Scientist: What surface does this minibinder cover on the methyl-accepting transducer domain-containing protein from Actinomycetes?

Colleague: A long, mostly helical face, where nonpolar side chains mix with threonines and glutamates. The binder lays two helices along it. All structures and binding outcomes here are computed, and none has been tested experimentally.

Scientist: The target sequence is MGASIREISENANSAAQVASGAVGVAQATNDTVAKLGTSSEEIGNVVKVITSIAEQTNLLALNATIEAARAGESGKGFAVVATEVKDLAQETAKATRTSPAGWRRSRRTPPAR

The starting binder is SIKEIRKLLKELIHANKELNKAFKELKAIVSSGSSDEDIEKAEKEVLKKKRKYSKKLIKLIKALDSL

Backbone model:
């Protein structure tokens, strides 16, 4: 099932400052990856970067569904593609919330696998 | 390992950039009133990049879960 929830929670706090600093410089994500020094603290940073990517992609996809509606018949395929990209962005965000942040126990039992 | 996670994160970021680029190109092609053939080609390119992004995401999430 992966790393313990306690360990990930502590790392999210420590790494959040590094990940948040990288949001404004997402283009320099190479630097952020190189600064990941200890494995535990860096996992939370990775999760924050993934979440940031998902949000950016979701906004692009939402804008595209609006543009597809304006294109009428020519935009039908574009609308399908935009919806698929939006769904992927939402799945990305869900994966980061479910995996590291505690999909066990304390709030409710998640679907087991 | 953390080394594998660093590598996979870099790959995901690259795949995201390519997806966003293909998506912006599709928007431009649709807005310019291009032929249906050009639009379909651009749509296929976005879906190709989407699949690549999805594969990298899955690998990264699996690596994170295995720590």
């Amino acid at each position: 099932m992966g790393a313990s929830i306690r360990e990930i929670s502590e790392n999210a706090n420590s790494a959040a400052q590094v990940a948040s600093g990288a949001v404004g410089v997402a283009q320099a994500t190479n630097d952020t990856v190189a600064k990941l020094g200890t494995s535990s603290e860096e996992i939370g940073n990775v999760v924050k970067v993934i979440t940031s990517i998902a949000e950016q992609t979701n906004l692009l996809a939402l804008n595209a569904t609006i543009e597809a509606a304006r294109a009428g018949e020519s935009g039908k395929g574009f609308a399908v593609v935009a919806t698929e990209v939006k769904d992927l962005a939402q799945e990305t965000a869900k994966a980061t919330r479910t995996s590291p942040a505690g999909w066990r126990r304390s709030r409710r039992t998640p679907p087991a696998r | 390992s953390i080394k594998e996670i660093r590598k996979l994160l870099k790959e995901l970021i690259h795949a995201n950039k390519e997806l966003n680029k293909a998506f912006k190109e599709l928007k431009a092609i649709v807005s310019s009133g291009s032929s249906d053939e050009d639009i379909e080609k651009a749509e296929k390119e976005v879906l190709k990049k989407k699949r690549k992004y999805s594969k990298k995401l899955i690998k990264l999430i699996k690596a994170l879960d295995s720590l």

Round one makes the binder replacements I2Y, K50R, L57F and L67F. I2 touches target S39 and E42, K50 forms a salt bridge with target E84, L57 meets target T92, and L67 meets target I43. Do they strengthen binding?

Colleague: No, predicted binding gets weaker, so the start remains the running best. The phenylalanines reach more target residues, but R50 trades the salt bridge for a backbone hydrogen bond to target E84. That trade may contribute.

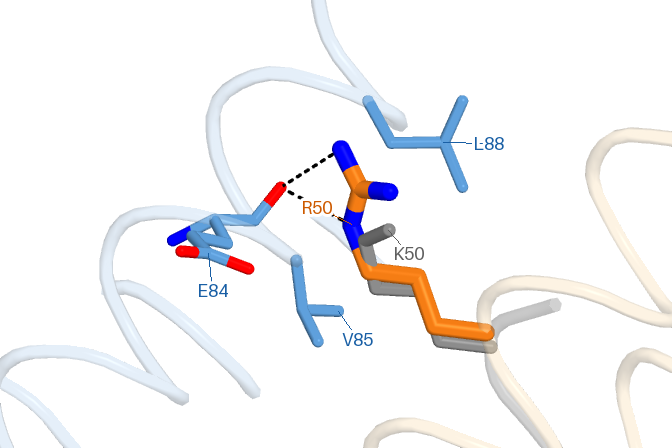
K50R beside target E84, V85 and L88, with the old side chain gray, the new one orange and target residues blue. Throughout, dashed lines are the polar contacts of just the one model drawn; the discussion ignores those that don't recur across predictions.

Scientist: Take K50Y with Y53K. K50 pairs with target E84, while Y53 lies against target I53 and L88 and hydrogen-bonds to target T92. Does this reduce binding?

Colleague: Yes, predicted binding drops sharply, and we keep the start. No reliable pose emerges. Moving the charge probably spoils both the salt bridge and the aromatic packing.

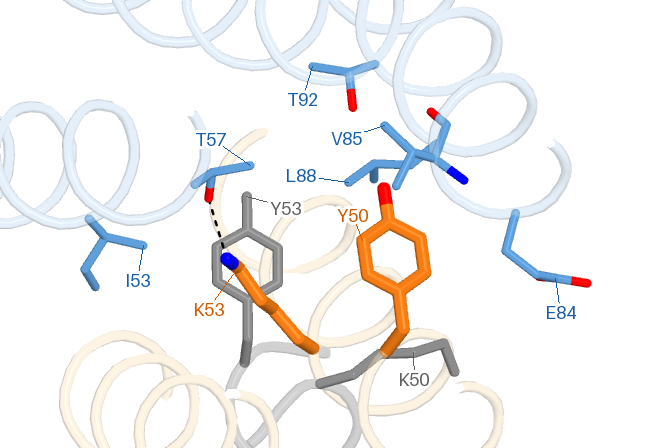
K50Y and Y53K with target I53, E84, L88 and T92.

Scientist: Binder V46 touches target V81, and L67 touches target I43. With V46T and L67I, does the binder hold on any differently?

Colleague: Yes, it is predicted to hold on better, and this becomes the running best. Both positions keep their partners, and binder L26 now reaches target V81. These similarly sized side chains may subtly improve the fit.

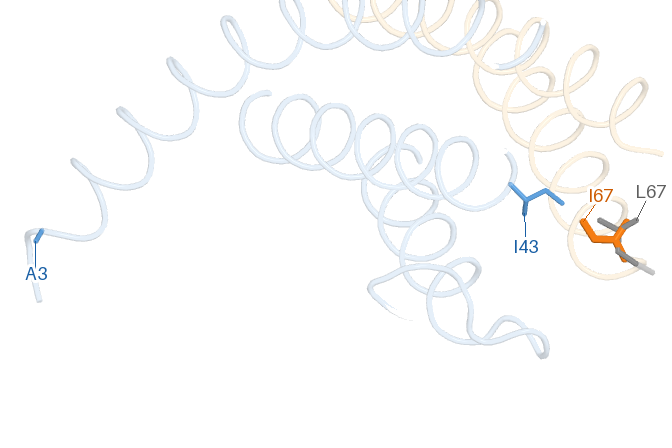
L67I with target A3 and I43.

Scientist: Do R6Y, L9A, K50N and I67R strengthen binding? R6 currently touches target V33, L9 covers target V46 and V49, K50 contacts target E84 and V85, and I67 meets target I43.

Colleague: No, modelled binding gets much weaker, so none is kept. The binder shifts, Y6 moves onto target V46, A9 only grazes the surface, and N50 has no salt bridge. Losing both nonpolar bulk and a charge pair plausibly loosens it.

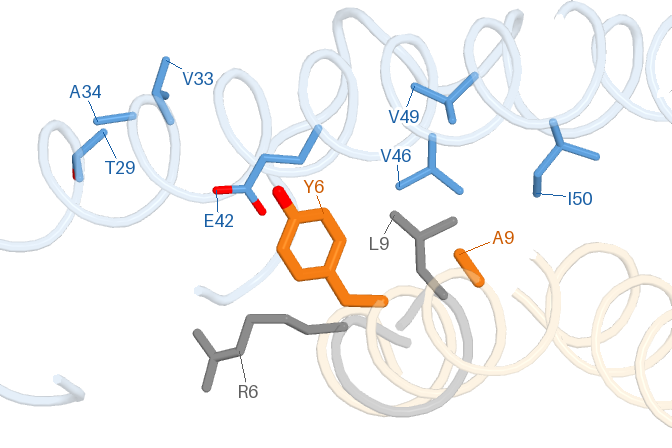
R6Y and L9A with target V33, V46, V49 and I50.

Scientist: Binder I5 rests on target V46, and R6 on target V33. Do I5Q and R6F reduce binding?

Colleague: Yes, greatly in the prediction, and we discard them. The model cannot place the binder with confidence. Polar glutamine may cover valine poorly, though the new phenylalanine could also be responsible.

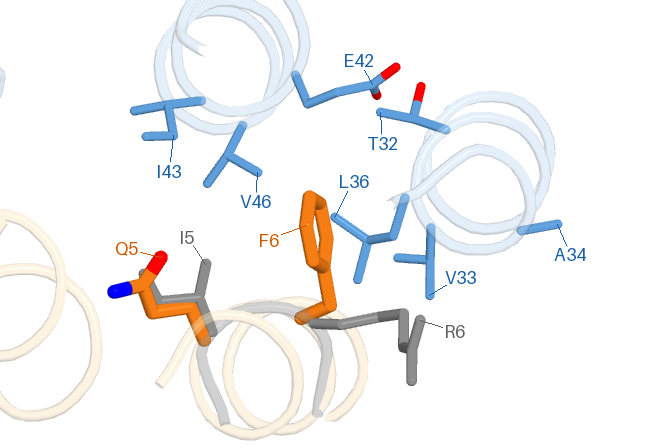
I5Q and R6F with target V33, E42 and V46.

Scientist: What about N16W and I67W? N16 touches target I53 and hydrogen-bonds to target Q56 and T57, while I67 sits on target I43. Is the hold any different?

Colleague: Yes, it loses much of its predicted hold, and the running best stands. W16 keeps the bond to target T57 but not Q56, and binder L19 and N20 lose target V85 and L60. The large rings may prop the helices apart.

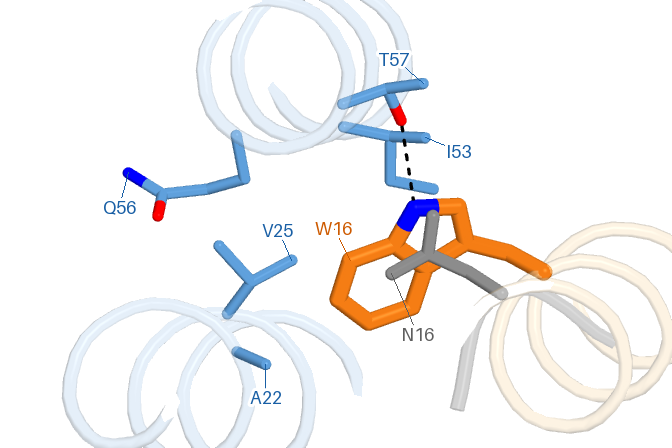
N16W with target A22, I53, Q56 and T57.

Scientist: Binder L9 covers target V46 and V49, and F23 nestles among target L60, A61, A64, F78, A82 and V85. Do L9F and F23Y strengthen binding?

Colleague: No, computed binding is far weaker, so both are dropped. There is no trustworthy pose to inspect. Tyrosine's hydroxyl may be unwelcome in that nonpolar pocket, or F9 may crowd its neighbours.

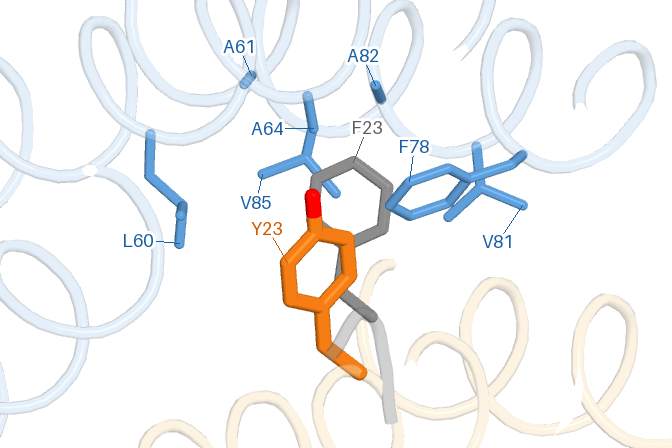
F23Y with target L60, A61, A64, F78 and V85.

Scientist: Consider I2V, V30I, Y53F and D65L. I2 grazes target S39 and I43, V30 touches target F78, and Y53 and D65 hydrogen-bond to target T92 and S99, respectively. Do they reduce binding?

Colleague: Yes, the predicted loss is large, and we keep none. The binder's placement becomes uncertain. F53 and L65 cannot make those side-chain hydrogen bonds, which is one possible cause.

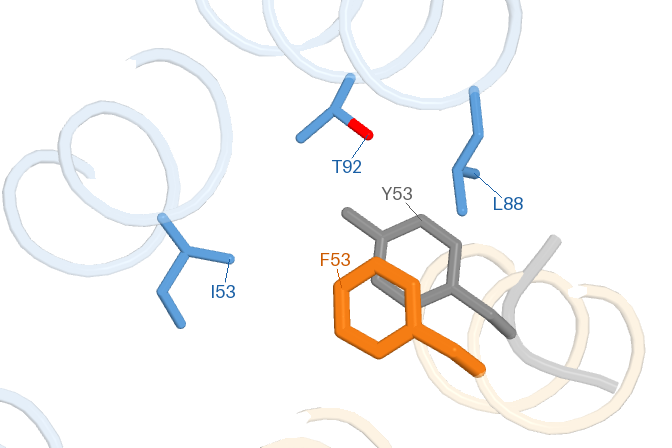
Y53F with target I53, L88 and T92.

Scientist: Binder K27 lies against target E67 and F78, and S54 against target L88. If we swap in K27E and S54K, does the hold change?

Colleague: Yes, the modelled hold improves, giving a new running best. K54 still touches target L88 and adds a salt bridge to target E91. E27 keeps target F78 but sits near the like charge of E67, so I suspect the lysine helps, although neither replacement is tried alone.

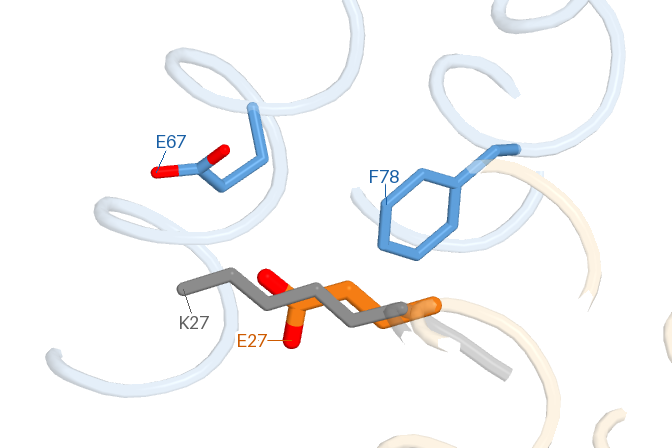
K27E with target E67 and F78.

Scientist: Does L57F alone strengthen binding? That leucine contacts target T92.

Colleague: No, predicted binding stays about the same, and leucine remains. The ring adds target I50 and A95, but binder K54 loses its salt bridge, I61 loses target A95, and D65 loses its bond to target S99. Gains and losses seem to cancel.

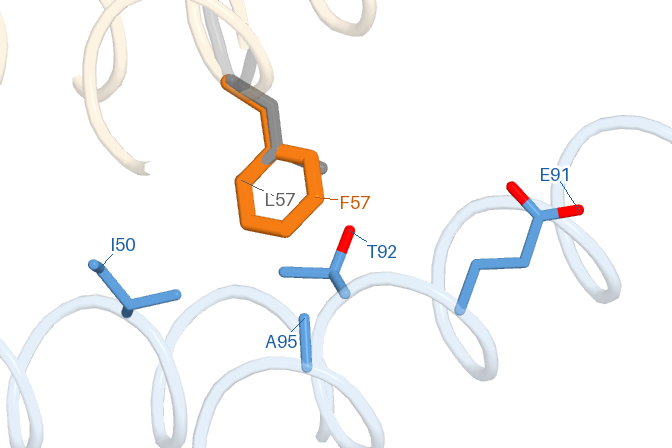
L57F with target I50, E91, T92 and A95, the old binder overlaid on the new pose.

Scientist: Do I2Y, L9M, T46W and D65Q reduce binding? I2 meets target E42 and I43, L9 meets target V46 and V49, T46 touches target V81, and D65 hydrogen-bonds to target S99.

Colleague: Yes, computed binding falls steeply, and the running best is unchanged. No convincing complex appears. Tryptophan may be too large for threonine's place, but the other replacements could contribute.

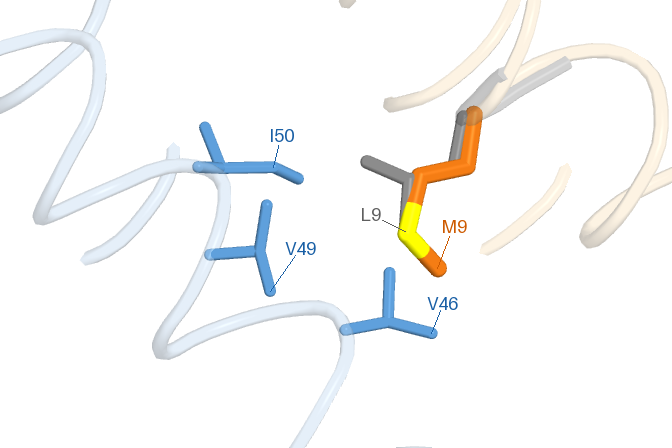
L9M with target V46, V49 and I50, the variant overlaid on the earlier pose.

Scientist: Binder L12 only brushes target I50 and I53. Does L12R make the binder hold on differently?

Colleague: Yes, its predicted hold is far poorer, so L12 stays. This single replacement leaves no dependable pose. Arginine probably brings a long, charged side chain into a nonpolar seam, so even a lightly contacting position can be restrictive.

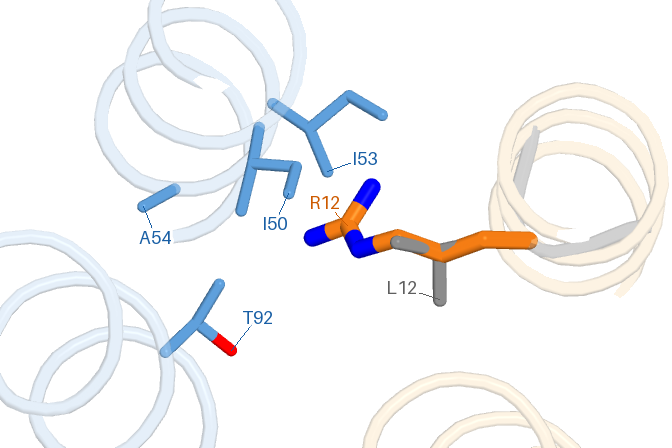
L12R with target I50, I53, A54 and T92, the variant overlaid on the earlier pose.

Scientist: Binder F23 contacts target L60, A61, A64, F78, V81, A82 and V85. Does F23L strengthen binding?

Colleague: Yes, it strengthens predicted binding and joins the running best. Leucine keeps only target L60, A61 and A64, but binder L12 now packs against target I53, and N20 hydrogen-bonds to target T57. A smaller nonpolar side chain may let the helix settle more snugly.

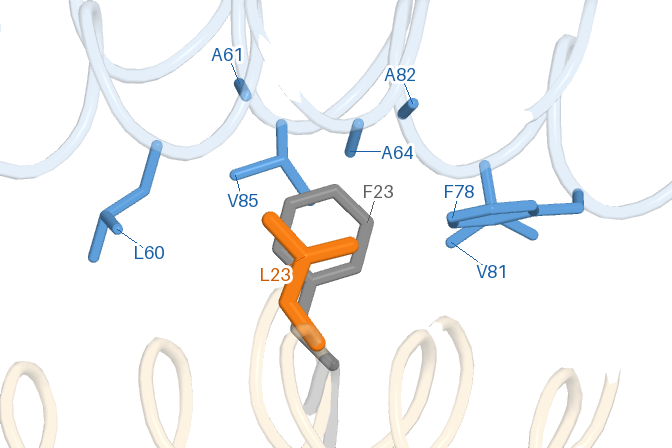
F23L with target L60, A61, A64, F78 and V85.

Scientist: L23 sits on target L60, A61 and A64, and K24 skims target L60. Do L23P and K24P reduce binding?

Colleague: Yes, severely in the model, and neither is carried forward. The binder finds no well-defined position. Proline lacks the backbone hydrogen a helix needs, so adjacent prolines probably disrupt the first helix.

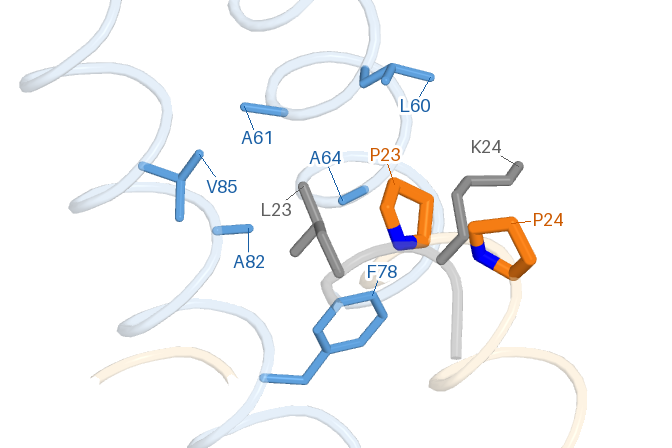
L23P and K24P with target L60, A61 and A64, the variant overlaid on the earlier pose.

Scientist: And L23K with E43A? L23 occupies that same pocket, while binder E43 touches target G77 and V81 and hydrogen-bonds to the backbone of target F78. Does the hold differ?

Colleague: Yes, the expected hold is much worse, so we drop both. The prediction offers no credible arrangement. Lysine would put charge in a nonpolar pocket and alanine would remove a hydrogen bond, and either could be costly.

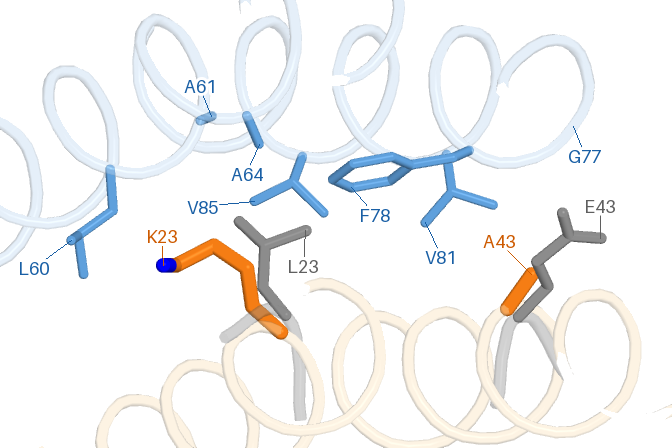
L23K and E43A with target L60, A64, F78 and V81, the variant overlaid on the earlier pose.

Scientist: Do I2M, N16D, S32A and I67N strengthen binding? I2 touches target E42 and I43, N16 touches target I53 and hydrogen-bonds to target T57, S32 has no lasting contact, and I67 meets target I43.

Colleague: Yes, computed binding strengthens, and all four enter the running best. M2 and D16 keep the same partners, A32 still has none, N67 hardly reaches target I43, and binder L23 gains target V85. Alanine may stabilize the helix, but the contacts do not clearly explain the gain.

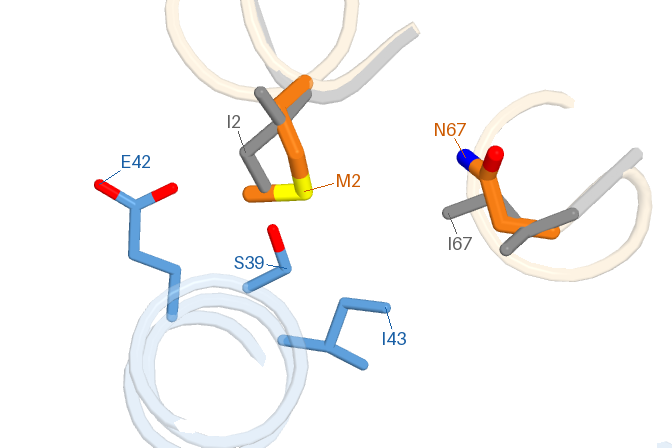
I2M and I67N with target S39, E42 and I43.

Scientist: Binder L26 lies against target F78 and V81, and binder L60 against target I50. Do L26G and L60R reduce binding?

Colleague: Yes, predicted binding is much reduced, and both leucines stay. The binder moves, both new residues make only glancing contact, and binder Y53 loses its bond to target T92. Glycine likely leaves a gap, while arginine is a poor partner for isoleucine.

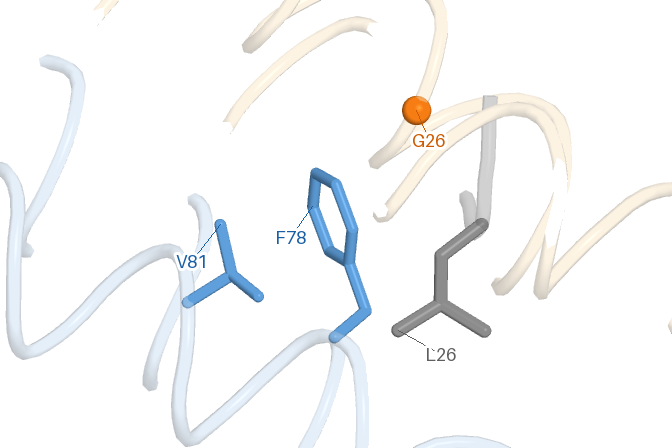
L26G with target F78 and V81.

Scientist: E27 touches target E67 and F78, while Y53 touches target L88 and hydrogen-bonds to target T92. With E27M and Y53H, does the binder hold on differently?

Colleague: Yes, it loses hold in the model, so the running best stands. M27 removes the like-charge pairing and touches target N63, A64 and F78. H53 keeps target L88 but not the bond to T92, a loss that may outweigh any relief.

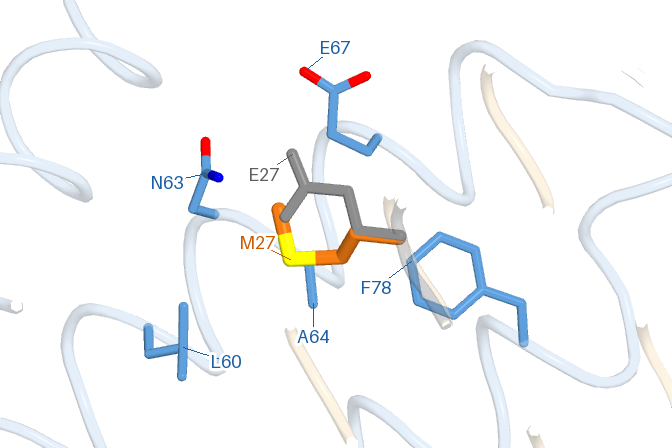
E27M with target N63, A64, E67 and F78, the old binder overlaid on the new pose.

Scientist: Do I13Y, E27D, V30A and E43N strengthen binding? I13 meets target V49, E27 meets target E67 and F78, V30 also meets target F78, and E43 hydrogen-bonds to that residue's backbone.

Colleague: No, predicted binding weakens, and none is kept. Y13 moves to target T29 and I53, D27 remains near the like charge, A30 still touches target F78, and N43 loses the backbone bond. Shorter side chains may grip this patch less well.

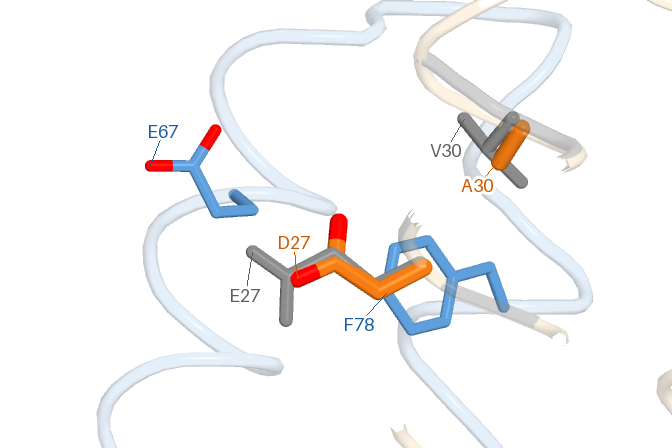
E27D and V30A with target E67 and F78, the old binder overlaid on the new pose.

Scientist: Which design is best overall?

Colleague: The one from round sixteen, with a confidently modelled interface and far better predicted binding than the start. It carries I2M, N16D, F23L, K27E, S32A, V46T, S54K and L67N.

Its sequence is SMKEIRKLLKELIHADKELNKALKELEAIVSAGSSDEDIEKAEKETLKKKRKYKKKLIKLIKALDSN

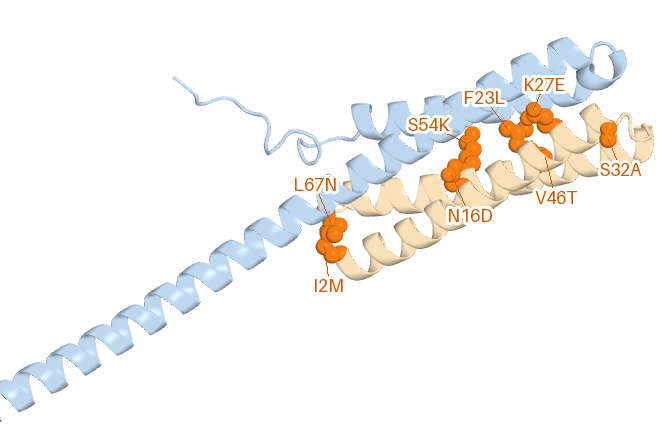
The whole final complex, with the target pale blue, the binder pale orange and side chains that differ from the start as orange spheres.

Scientist: What does this target want from a binder?

Colleague: The predictions favor a continuous nonpolar strip. Binder I5, L9, L12 and I13 cover target V46, V49 and I53, binder L26 and V30 cover target F78, and binder L60 meets target I50. At binder position 23, leucine suits the pocket around target L60 and A64 better than phenylalanine does.

They also favor well-placed polar partners: binder D16 and N20 for target T57, E43 for the target F78 backbone, Y53 for target T92, and K50 and K54 for target E84 and E91. Support for these comes from contacts and combined replacements, so their individual worth is uncertain.

The predictions argue against charge in the nonpolar strip, most clearly at binder position 12, and more tentatively against prolines within a helix or stripping the binder's leucines down to alanine or glycine. Avoid adding rings just to touch more surface, since a larger side chain can cost its neighbours their contacts.